The target is a bacterial DUF4911 domain-containing protein.

Target sequence: MSTMSYFEEPLYTPGNNGLADKSGEPTVVEVIVSNFFSNHQVYLQFSSNGECRSLHLTKDQAKELAEALSIASRSIAYDNTDVPNEGE

Starting antibody Fv, numbered sequentially along each chain: VH: QVQLVQSGGGLVQPGGSLRVSCAASGFSLNDGVTDWVRQAPGKGFEWVGRSRRGIDGDTTEYAASVRGRFTISRHTSEDLLYLELNTVKTEDTAVYFCARGAPPPDERPKYDRDFGIWGQGTMVTVSS VL: DIQMTQSPSSVSASVGDRVIITCRASQGVIPFLAWYQQKPGRAPRLLIYDANNLQSGVPSRFSGRGSGTEFTLTINSLQPEDFATYYCQQYYSRRYTFGGGTKVEIK

Predicted complex (target, then binder):
């Protein structure tokens, strides 16, 4: 129908230890599909403290990014957070 | 039909507290994002805040004008969204609307960013 | 926050007139802009989404145009049911903001 968000999560800058630094302001990251002049477009949008930046993705760029994220996710055993995760 | 039905509201003294409720009918609030928007008498609209289920639980965001005083919460088993107004001020006097995009036909978590569905509005009057 | 400036604040028009309402954003919002109609005592009704897409059930006499910072809502051949207040809204920023409104009144 209109502009749709497919991913919407607060993400954090890594701290000096390489882990998420949740003491700072998060950046909300969204994957957006919008009907722009009767043509659907894909955007990757970053929002922090009232400021936004959007990056346009072609269909092929969106496919490549998705595959890269999938590969990265399979390459780690667990998340290293304050709450332990069980990998495997 | 898909609709948002509101309840609550009324008169409250400055510094007091009040709750406004928003119930979904014909769809579930569990997916997507639902916002609160208010309209002072004779004025335009001000976005108040929103609620969404994130990976690590419910995610809320608030306008600066209400942050620390208002709380948005969900009752997932009953498809209810609450706005709790605390430490209210006379400038909080407004009709409060819940609003969201229409639910998409597919099952993946997504939502419209415009307001295709609005509740009927609930008047909150803050007066001595 | 992104400031939305709507003009005119009011317009007096007759049935059959063409009415044009303008909305300007303080920074670019791509086409992430909606138009709403509100009648007294009622919730707003979505007319146009993503600047130029007509919402289902909205008459074709309504149209939207623009991108970036300048947007217009056009009502071709104004009808009696179109006397209302109209608002634009940007949803580029997560902190949604609205125009101040344009009241369309019978002349």
């Amino acid at each position: 129908m209109s502009t749709m968000s497919y991913f919407e999560e607060p993400l954090y800058t890594p701290g000096n230890n390489g882990l998420a630094d949740k003491s700072g302001e998060p950046t909300v990251v969204e994957v957006i599909v919008s009907n722009f002049f009767s043509n659907h477009q894909v955007y990757l949008q970053f929002s922090s403290n009232g400021e936004c930046r959007s990056l346009h993705l072609t269909k092929d760029q969106a496919k490549e990014l998705a595959e890269a994220l999938s590969i990265a996710s399979r390459s780690i055993a667990y998340d290293n957070t304050d709450v332990p995760n069980e990998g495997e | 039909q898909v609709q948002l039905v509101q309840s609550g509201g009324g008169l409250v003294q400055p510094g007091g507290s009040l709750r406004v409720s928003c119930a979904a009918s014909g769809f579930s609030l569990n997916d997507g994002v639902t916002d609160w928007v208010r309209q002072a008498p004779g004025k335009g609209f001000e976005w108040v805040g929103r609620s969404r289920r994130g990976i690590d639980g419910d995610t809320t965001e608030y306008a600066a004008s209400v942050r620390g005083r208002f709380t948005i919460s969900r009752h997932t088993s009953e498809d209810l969204l609450y706005l709790e107004l605390n430490t209210v001020k006379t400038e909080d006097t407004a009709v409060y609307f819940c609003a969201r995009g229409a639910p998409p036909p597919d099952e993946r978590p997504k939502y419209d960013r415009d307001f295709g569905i609005w509740g009927q509005g609930t008047m909150v009057t803050v007066s001595s | 926050d992104i400031q939305m400036t709507q003009s005119p604040s009011s317009v007096s028009a007759s049935v059959g007139d063409r009415v044009i309402i303008t909305c300007r954003a303080s920074q670019g919002v791509i086409p992430f802009l909606a138009w709403y109609q509100q009648k007294p005592g009622r919730a707003p009704r979505l007319l146009i989404y993503d600047a130029n897409n007509l919402q289902s059930g909205v008459p074709s006499r309504f149209s939207g145009r623009g991108s970036g910072t300048e947007f217009t809502l056009t009502i071709n051949s104004l009808q009696p049911e179109d006397f209302a207040t109209y608002y634009c809204q940007q949803y580029y920023s997560r902190r949604y903001t609205f125009g101040g409104g344009t009241k369309v009144e019978i002349k």

Every structure here is computed, and the effect of each change is inferred from those predictions rather than measured.

Q: In the first round, what happens to predicted affinity with VH Y111K and VL Y91L?

A: It holds about steady, and neither change is kept. In CDR-H3, K111 retains the backbone pairing with target S5 and trades tyrosine's hydrogen bond to target E30 for a salt bridge to target E8. In CDR-L3, L91 loses the contact with target T3. Gains and losses may cancel.

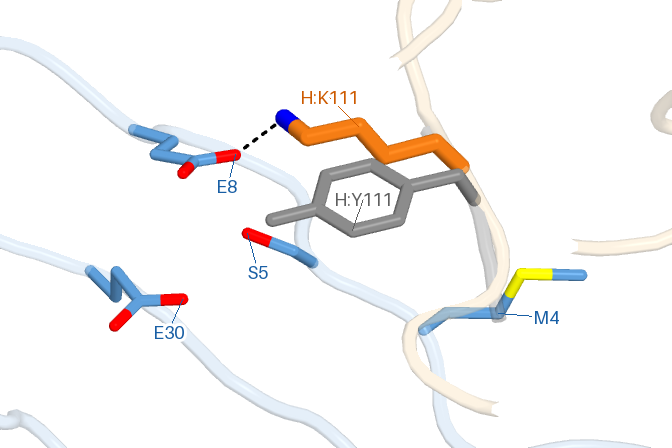
VH Y111K near target S5, E8 and E30, with the old side chain gray, the new one orange and target residues blue. Here and below, any dashes link polar atoms that lie close in one sampled model; the description keeps to bonds found in a majority of the models.

Q: I'm curious whether VH K110I with VH R113K is predicted to hold the target more firmly than the running best.

A: Yes, more firmly, and both are carried forward. K110 touched target M4 and hydrogen-bonded to Y6, whereas I110 pairs its backbone with target S5 and rests against Y6 and F7, aromatic partners that suit a nonpolar side chain. K113 loses arginine's hydrogen bond to target Q45 but keeps the salt bridge to E30. Either CDR-H3 change could account for the gain.

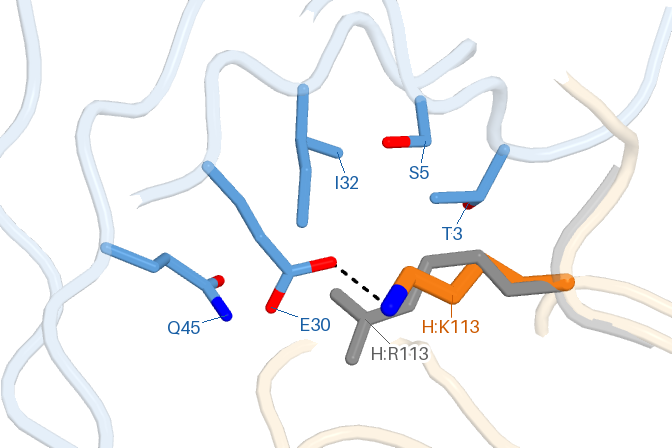
VH R113K near target T3, E30, I32 and Q45.

Q: Is the variant with VH Y111D and VL F32I likely to gain or lose affinity?

A: Likely neither, so the running best stays. D111 keeps its backbone pairing but puts negative charge beside target E8 and E30. In CDR-L1, I32 reaches target F36 instead of T3, S34 and Y43. That new contact may offset the repulsion.

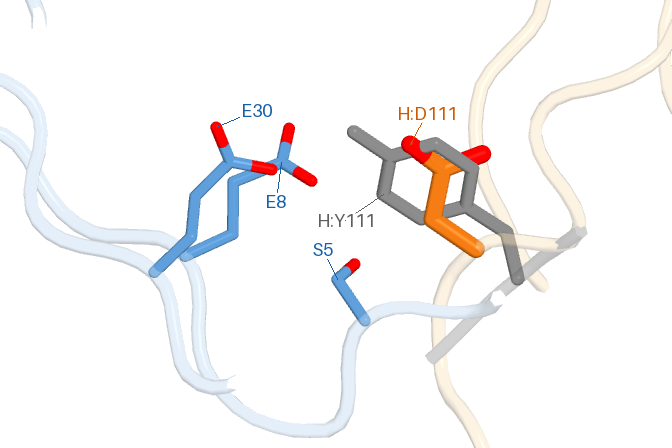
VH Y111D near target S5, E8 and E30.

Q: Do VH Y111F and VL Y92M favor or disfavor the predicted complex?

A: They disfavor it and are dropped. Lacking a hydroxyl, F111 loses the hydrogen bond to target E8, and its packing there goes too. M92 still lies against target C52 and S54, but a backbone hydrogen bond to Q45 replaces tyrosine's bond to C52. The lost hydroxyls may matter, though their effects cannot be separated.

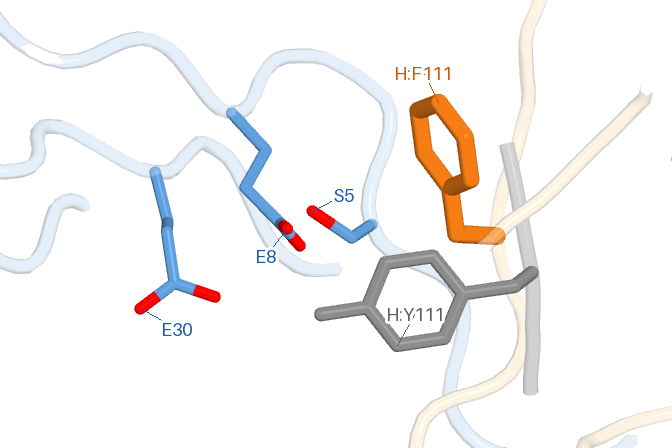
VH Y111F near target S5, E8 and E30.

Q: Could you check whether VL F32T makes a better predicted binder than the running best?

A: It does, and it is kept. Phenylalanine lay against target T3, S34 and Y43, while threonine touches T3 and F36. VL I30 and D50 also gain contact with target F36, suggesting that the smaller side chain lets the light chain settle around this aromatic ring.

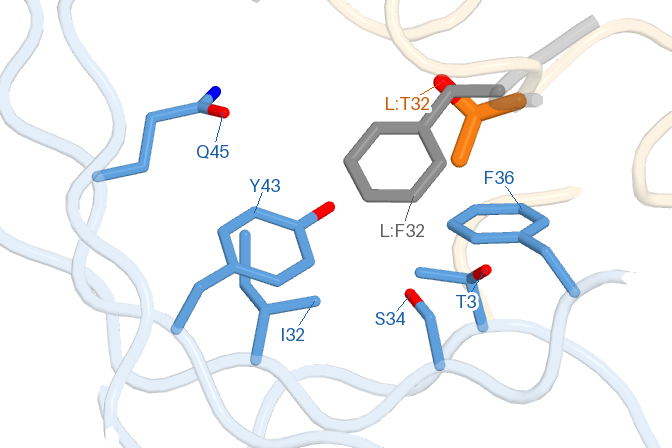
VL F32T near target T3, S34, F36 and Y43.

Q: How does predicted affinity respond to VL R94P?

A: It falls sharply, and R94 stays. This CDR-L3 arginine forms salt bridges with target E8 and E30 and lies along V28 and S47. Proline keeps only the S47 contact. The acidic patch probably needs this long, positive side chain, and proline may also strain the loop.

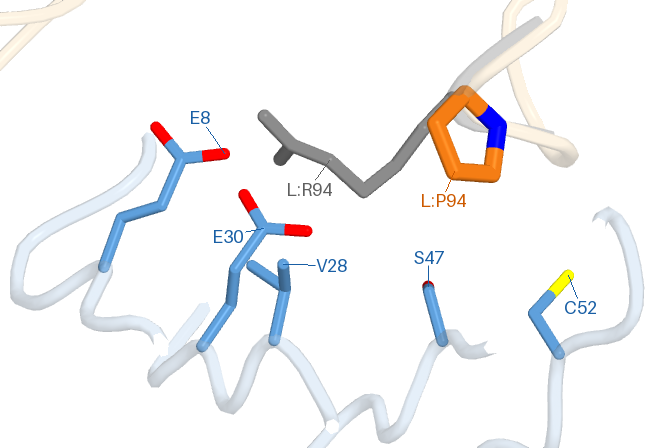
VL R94P near target E8, V28, E30 and S47.

Q: Would VH I55R with VH K113R give a firmer modelled grip than the running best?

A: No, a weaker one, so both are set aside. In CDR-H2, I55 rests against target E9 and hydrogen-bonds to it through the backbone, whereas R55 only grazes E9 and D82 despite its complementary charge. R113 regains the bond to target Q45 but loses contact with I32. Either change could be responsible.

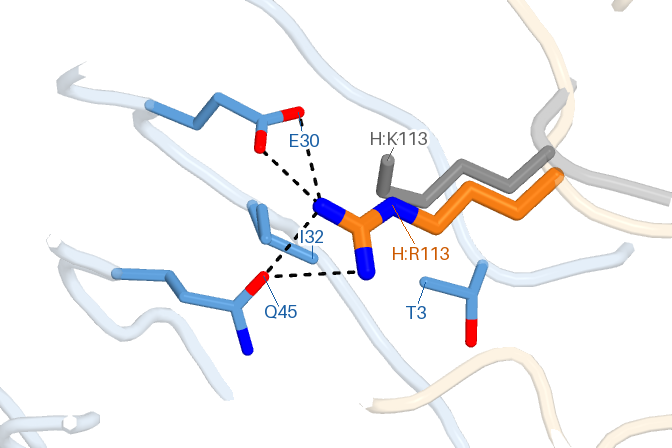
VH K113R near target T3, E30, I32 and Q45.

Q: Should we expect VL I30D to gain or lose affinity?

A: Probably neither, and it is not adopted. In CDR-L1, I30 sits against target F36 and Y43, while aspartate only brushes F36. VL T32 and D50 lose their F36 contacts too. A charged group seems ill suited to these rings, so the contacts do not explain the even result.

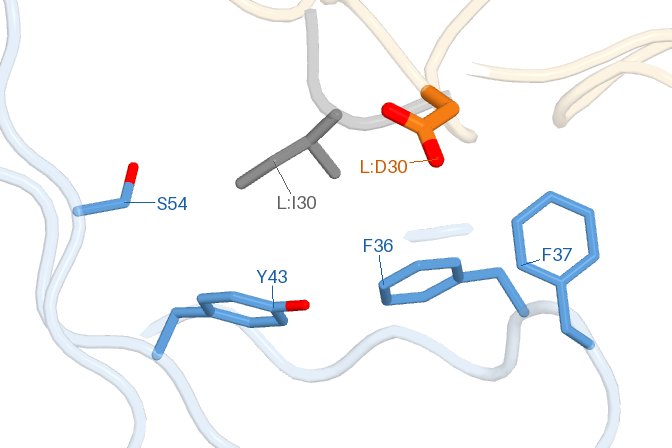
VL I30D near target F36, F37 and Y43.

Q: Is modelled complex formation helped or hindered by VL P31S with VL Y91W?

A: It is strongly hindered, and both are discarded. P31 lay against target F36, and Y91 only skimmed target T3. The variant cannot be placed reliably, so its contacts are unknown. Serine may loosen CDR-L1, or tryptophan may crowd the interface.

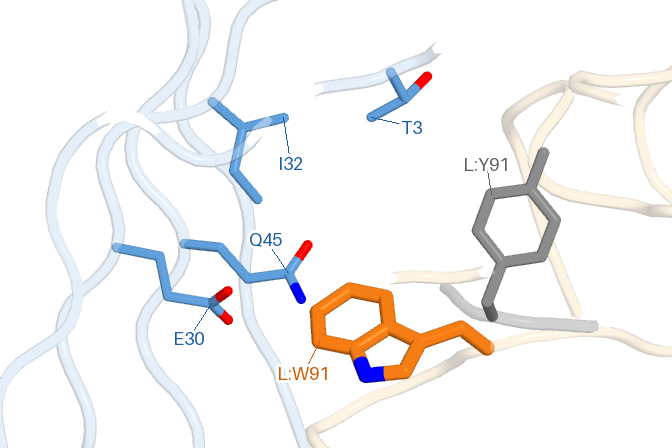
VL Y91W laid onto the earlier design's pose, near target T3, E30, I32 and Q45.

Q: Does the version with VH Y111P and VL Y91S beat the running best as a predicted binder?

A: No, it is far poorer and is dropped. No dependable binding arrangement emerges. Y111 pairs its backbone with target S5, and proline, which lacks an amide hydrogen, could disrupt that pairing. Replacing Y91, though it scarcely reaches target T3, might also remove support between the loops.

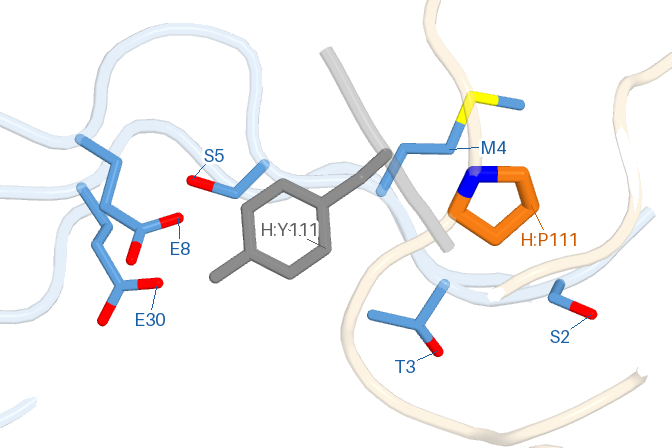
VH Y111P near target M4, S5, E8 and E30.

Q: What do VH I55R and VH R108Y do to predicted affinity?

A: They leave it about level, and the running best stands. R55 touches target E9 but lacks isoleucine's backbone hydrogen bond, and again forms no salt bridge. In CDR-H3, Y108 makes only glancing contact with target Y6, where arginine rested. Neither change adds a clear interaction.

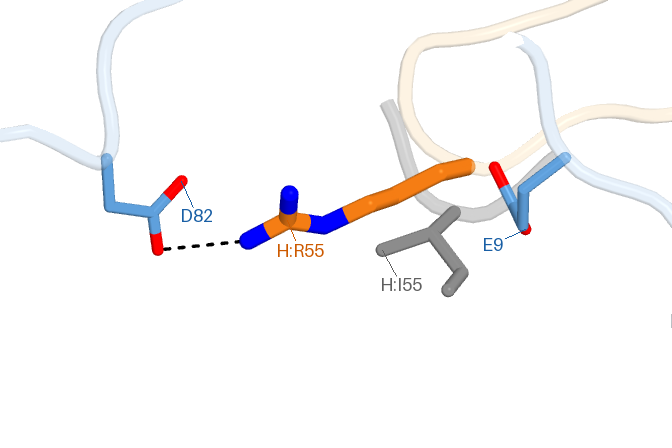
VH I55R near target E9 and D82.

Q: I wonder whether VL T32F with VL N52S is predicted to bind more firmly than the running best.

A: No, less firmly, so neither is kept. F32 returns to target T3, S34 and Y43 and gives up F36, as does VL D50. In CDR-L2, S52 loses asparagine's contact with target F37. This fits the earlier preference for threonine, although N52S may contribute.

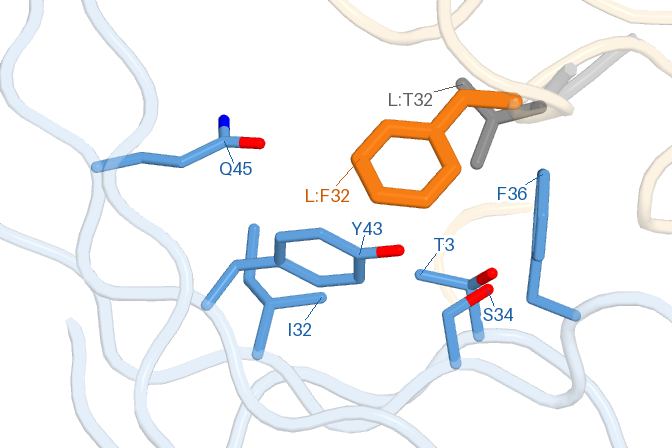
VL T32F near target T3, S34, F36 and Y43.

Q: Is affinity likely to rise or fall with VH Y111D and VH K113Y?

A: It is likely to fall steeply, and both are rejected. The variant's position on the target is uncertain. It removes Y111's hydrogen bond to target E8 and K113's salt bridge to target E30, and adds negative charge to a loop facing both. Y111D was tolerated in a different pairing, which points toward K113Y or the combination.

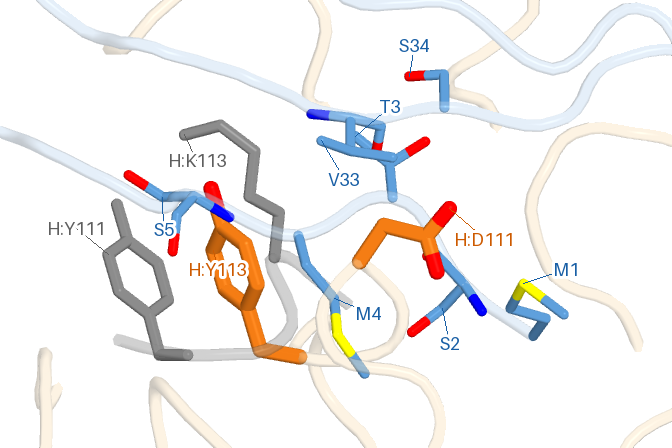
VH Y111D and K113Y laid onto the earlier design's pose, near target S2, T3, M4 and S5.

Q: Do the predictions favor complex formation with VL D50W and VL S93R?

A: No, they strongly disfavor it, and the running best remains. No trustworthy pose is found. In CDR-L2, D50 hydrogen-bonds to both the side chain and backbone of target T3, a role bulky tryptophan is unlikely to fill. S93 only brushed target G50 and C52, but arginine there could also interfere.

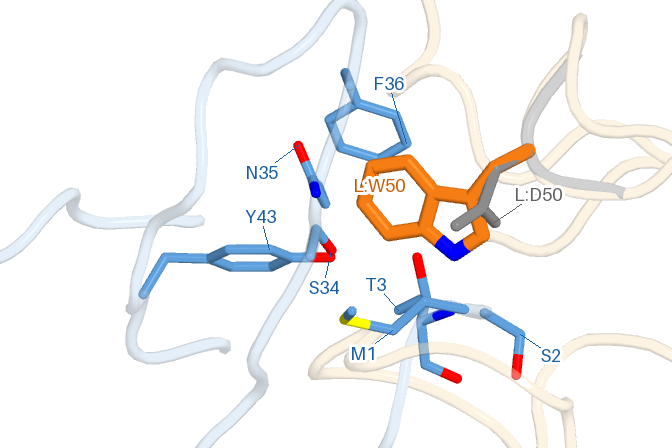
VL D50W laid onto the earlier design's pose, near target T3, N35 and F36.

Q: Is the VH Y111K version, with nothing else changed, a better predicted binder than the running best?

A: No, it is poorer, and Y111 stays. Lysine keeps the backbone pairing with target S5 but loses the packing against S5 and E8 and the hydrogen bond to E8. The salt bridge it made in the first round is absent. In this setting, tyrosine's ring and hydroxyl appear more useful than a positive charge.

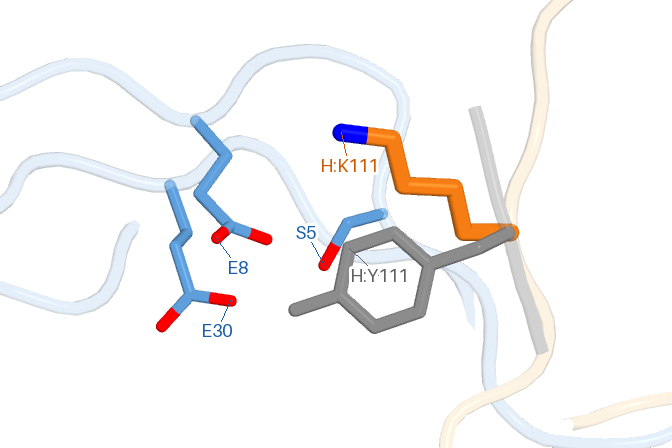
VH Y111K near target S5, E8 and E30.

Q: How does predicted affinity move with VH R108G and VH D112I?

A: It rises, and both are carried forward. G108 gives up most of arginine's contact with target Y6. I112 loses aspartate's hydrogen bond to target S2 but still lies against M4, and VH Y111 gains a hydrogen bond to target E30. Isoleucine may suit the nonpolar methionine, or glycine may let CDR-H3 relax into place.

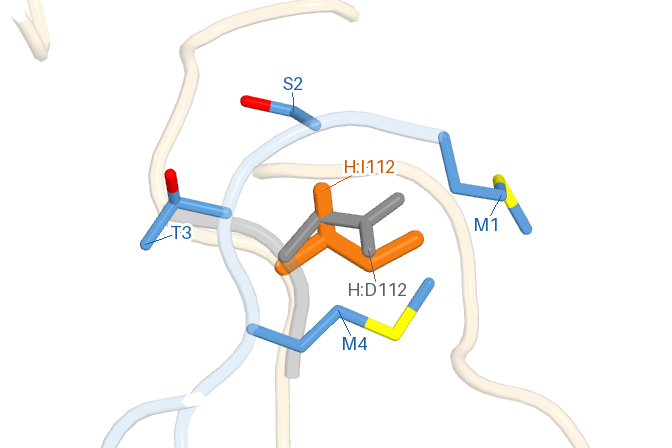
VH D112I near target S2, T3 and M4.

Q: Would VL Y49H leave the target more firmly bound in the model than the running best does?

A: No, about as firmly, so Y49 stays. This framework tyrosine rests against target M1 and S2. Histidine loses M1 and hydrogen-bonds to S2, while VH D114 loses its own bond to S2. The exchange appears roughly even.

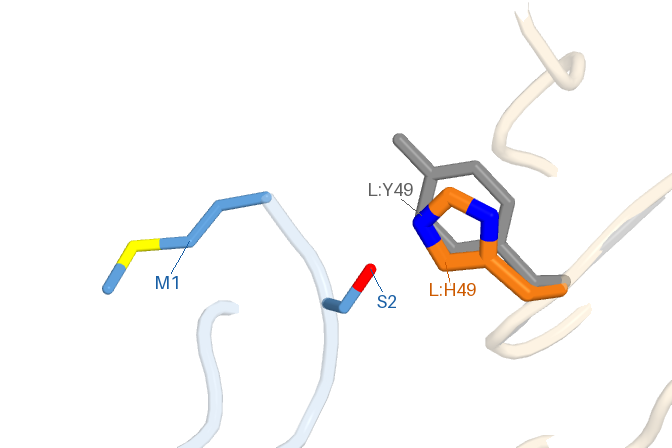
VL Y49H near target M1 and S2.

The best design overall carries VH R108G, K110I, D112I and R113K with VL F32T. It is predicted to bind far better than the start, and its modelled interface is moderately confident.

Final design: VH: QVQLVQSGGGLVQPGGSLRVSCAASGFSLNDGVTDWVRQAPGKGFEWVGRSRRGIDGDTTEYAASVRGRFTISRHTSEDLLYLELNTVKTEDTAVYFCARGAPPPDEGPIYIKDFGIWGQGTMVTVSS VL: DIQMTQSPSSVSASVGDRVIITCRASQGVIPTLAWYQQKPGRAPRLLIYDANNLQSGVPSRFSGRGSGTEFTLTINSLQPEDFATYYCQQYYSRRYTFGGGTKVEIK

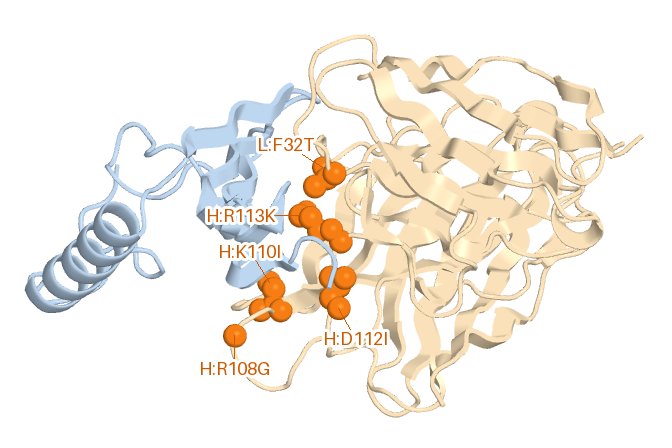
The whole final complex, with the target pale blue, the binder pale orange and side chains that differ from the start as orange spheres.

The predictions favor a CDR-H3 that runs along the target's N-terminal strand, with VH I110 and Y111 pairing backbones with target S5, and VH K113 with target T3. Nonpolar side chains at VH 110 and 112 meet target M4, Y6 and F7, although each arrived alongside another change.

The target's acidic E8, E9 and E30 are best met by the positive VL R94, VH R52 and VH K113, together with tyrosine at VH 111. On the light chain, the predictions favor a small threonine at VL 32 beside target F36, with VL D50 hydrogen-bonding to target T3.

Avoid proline at VL 94 and lysine at VH 111, each unfavorable alone. Proline at VH 111, tyrosine at VH 113, tryptophan at VL 50 and tryptophan or serine at VL 91 are also suspect, though their large predicted losses all came in paired changes.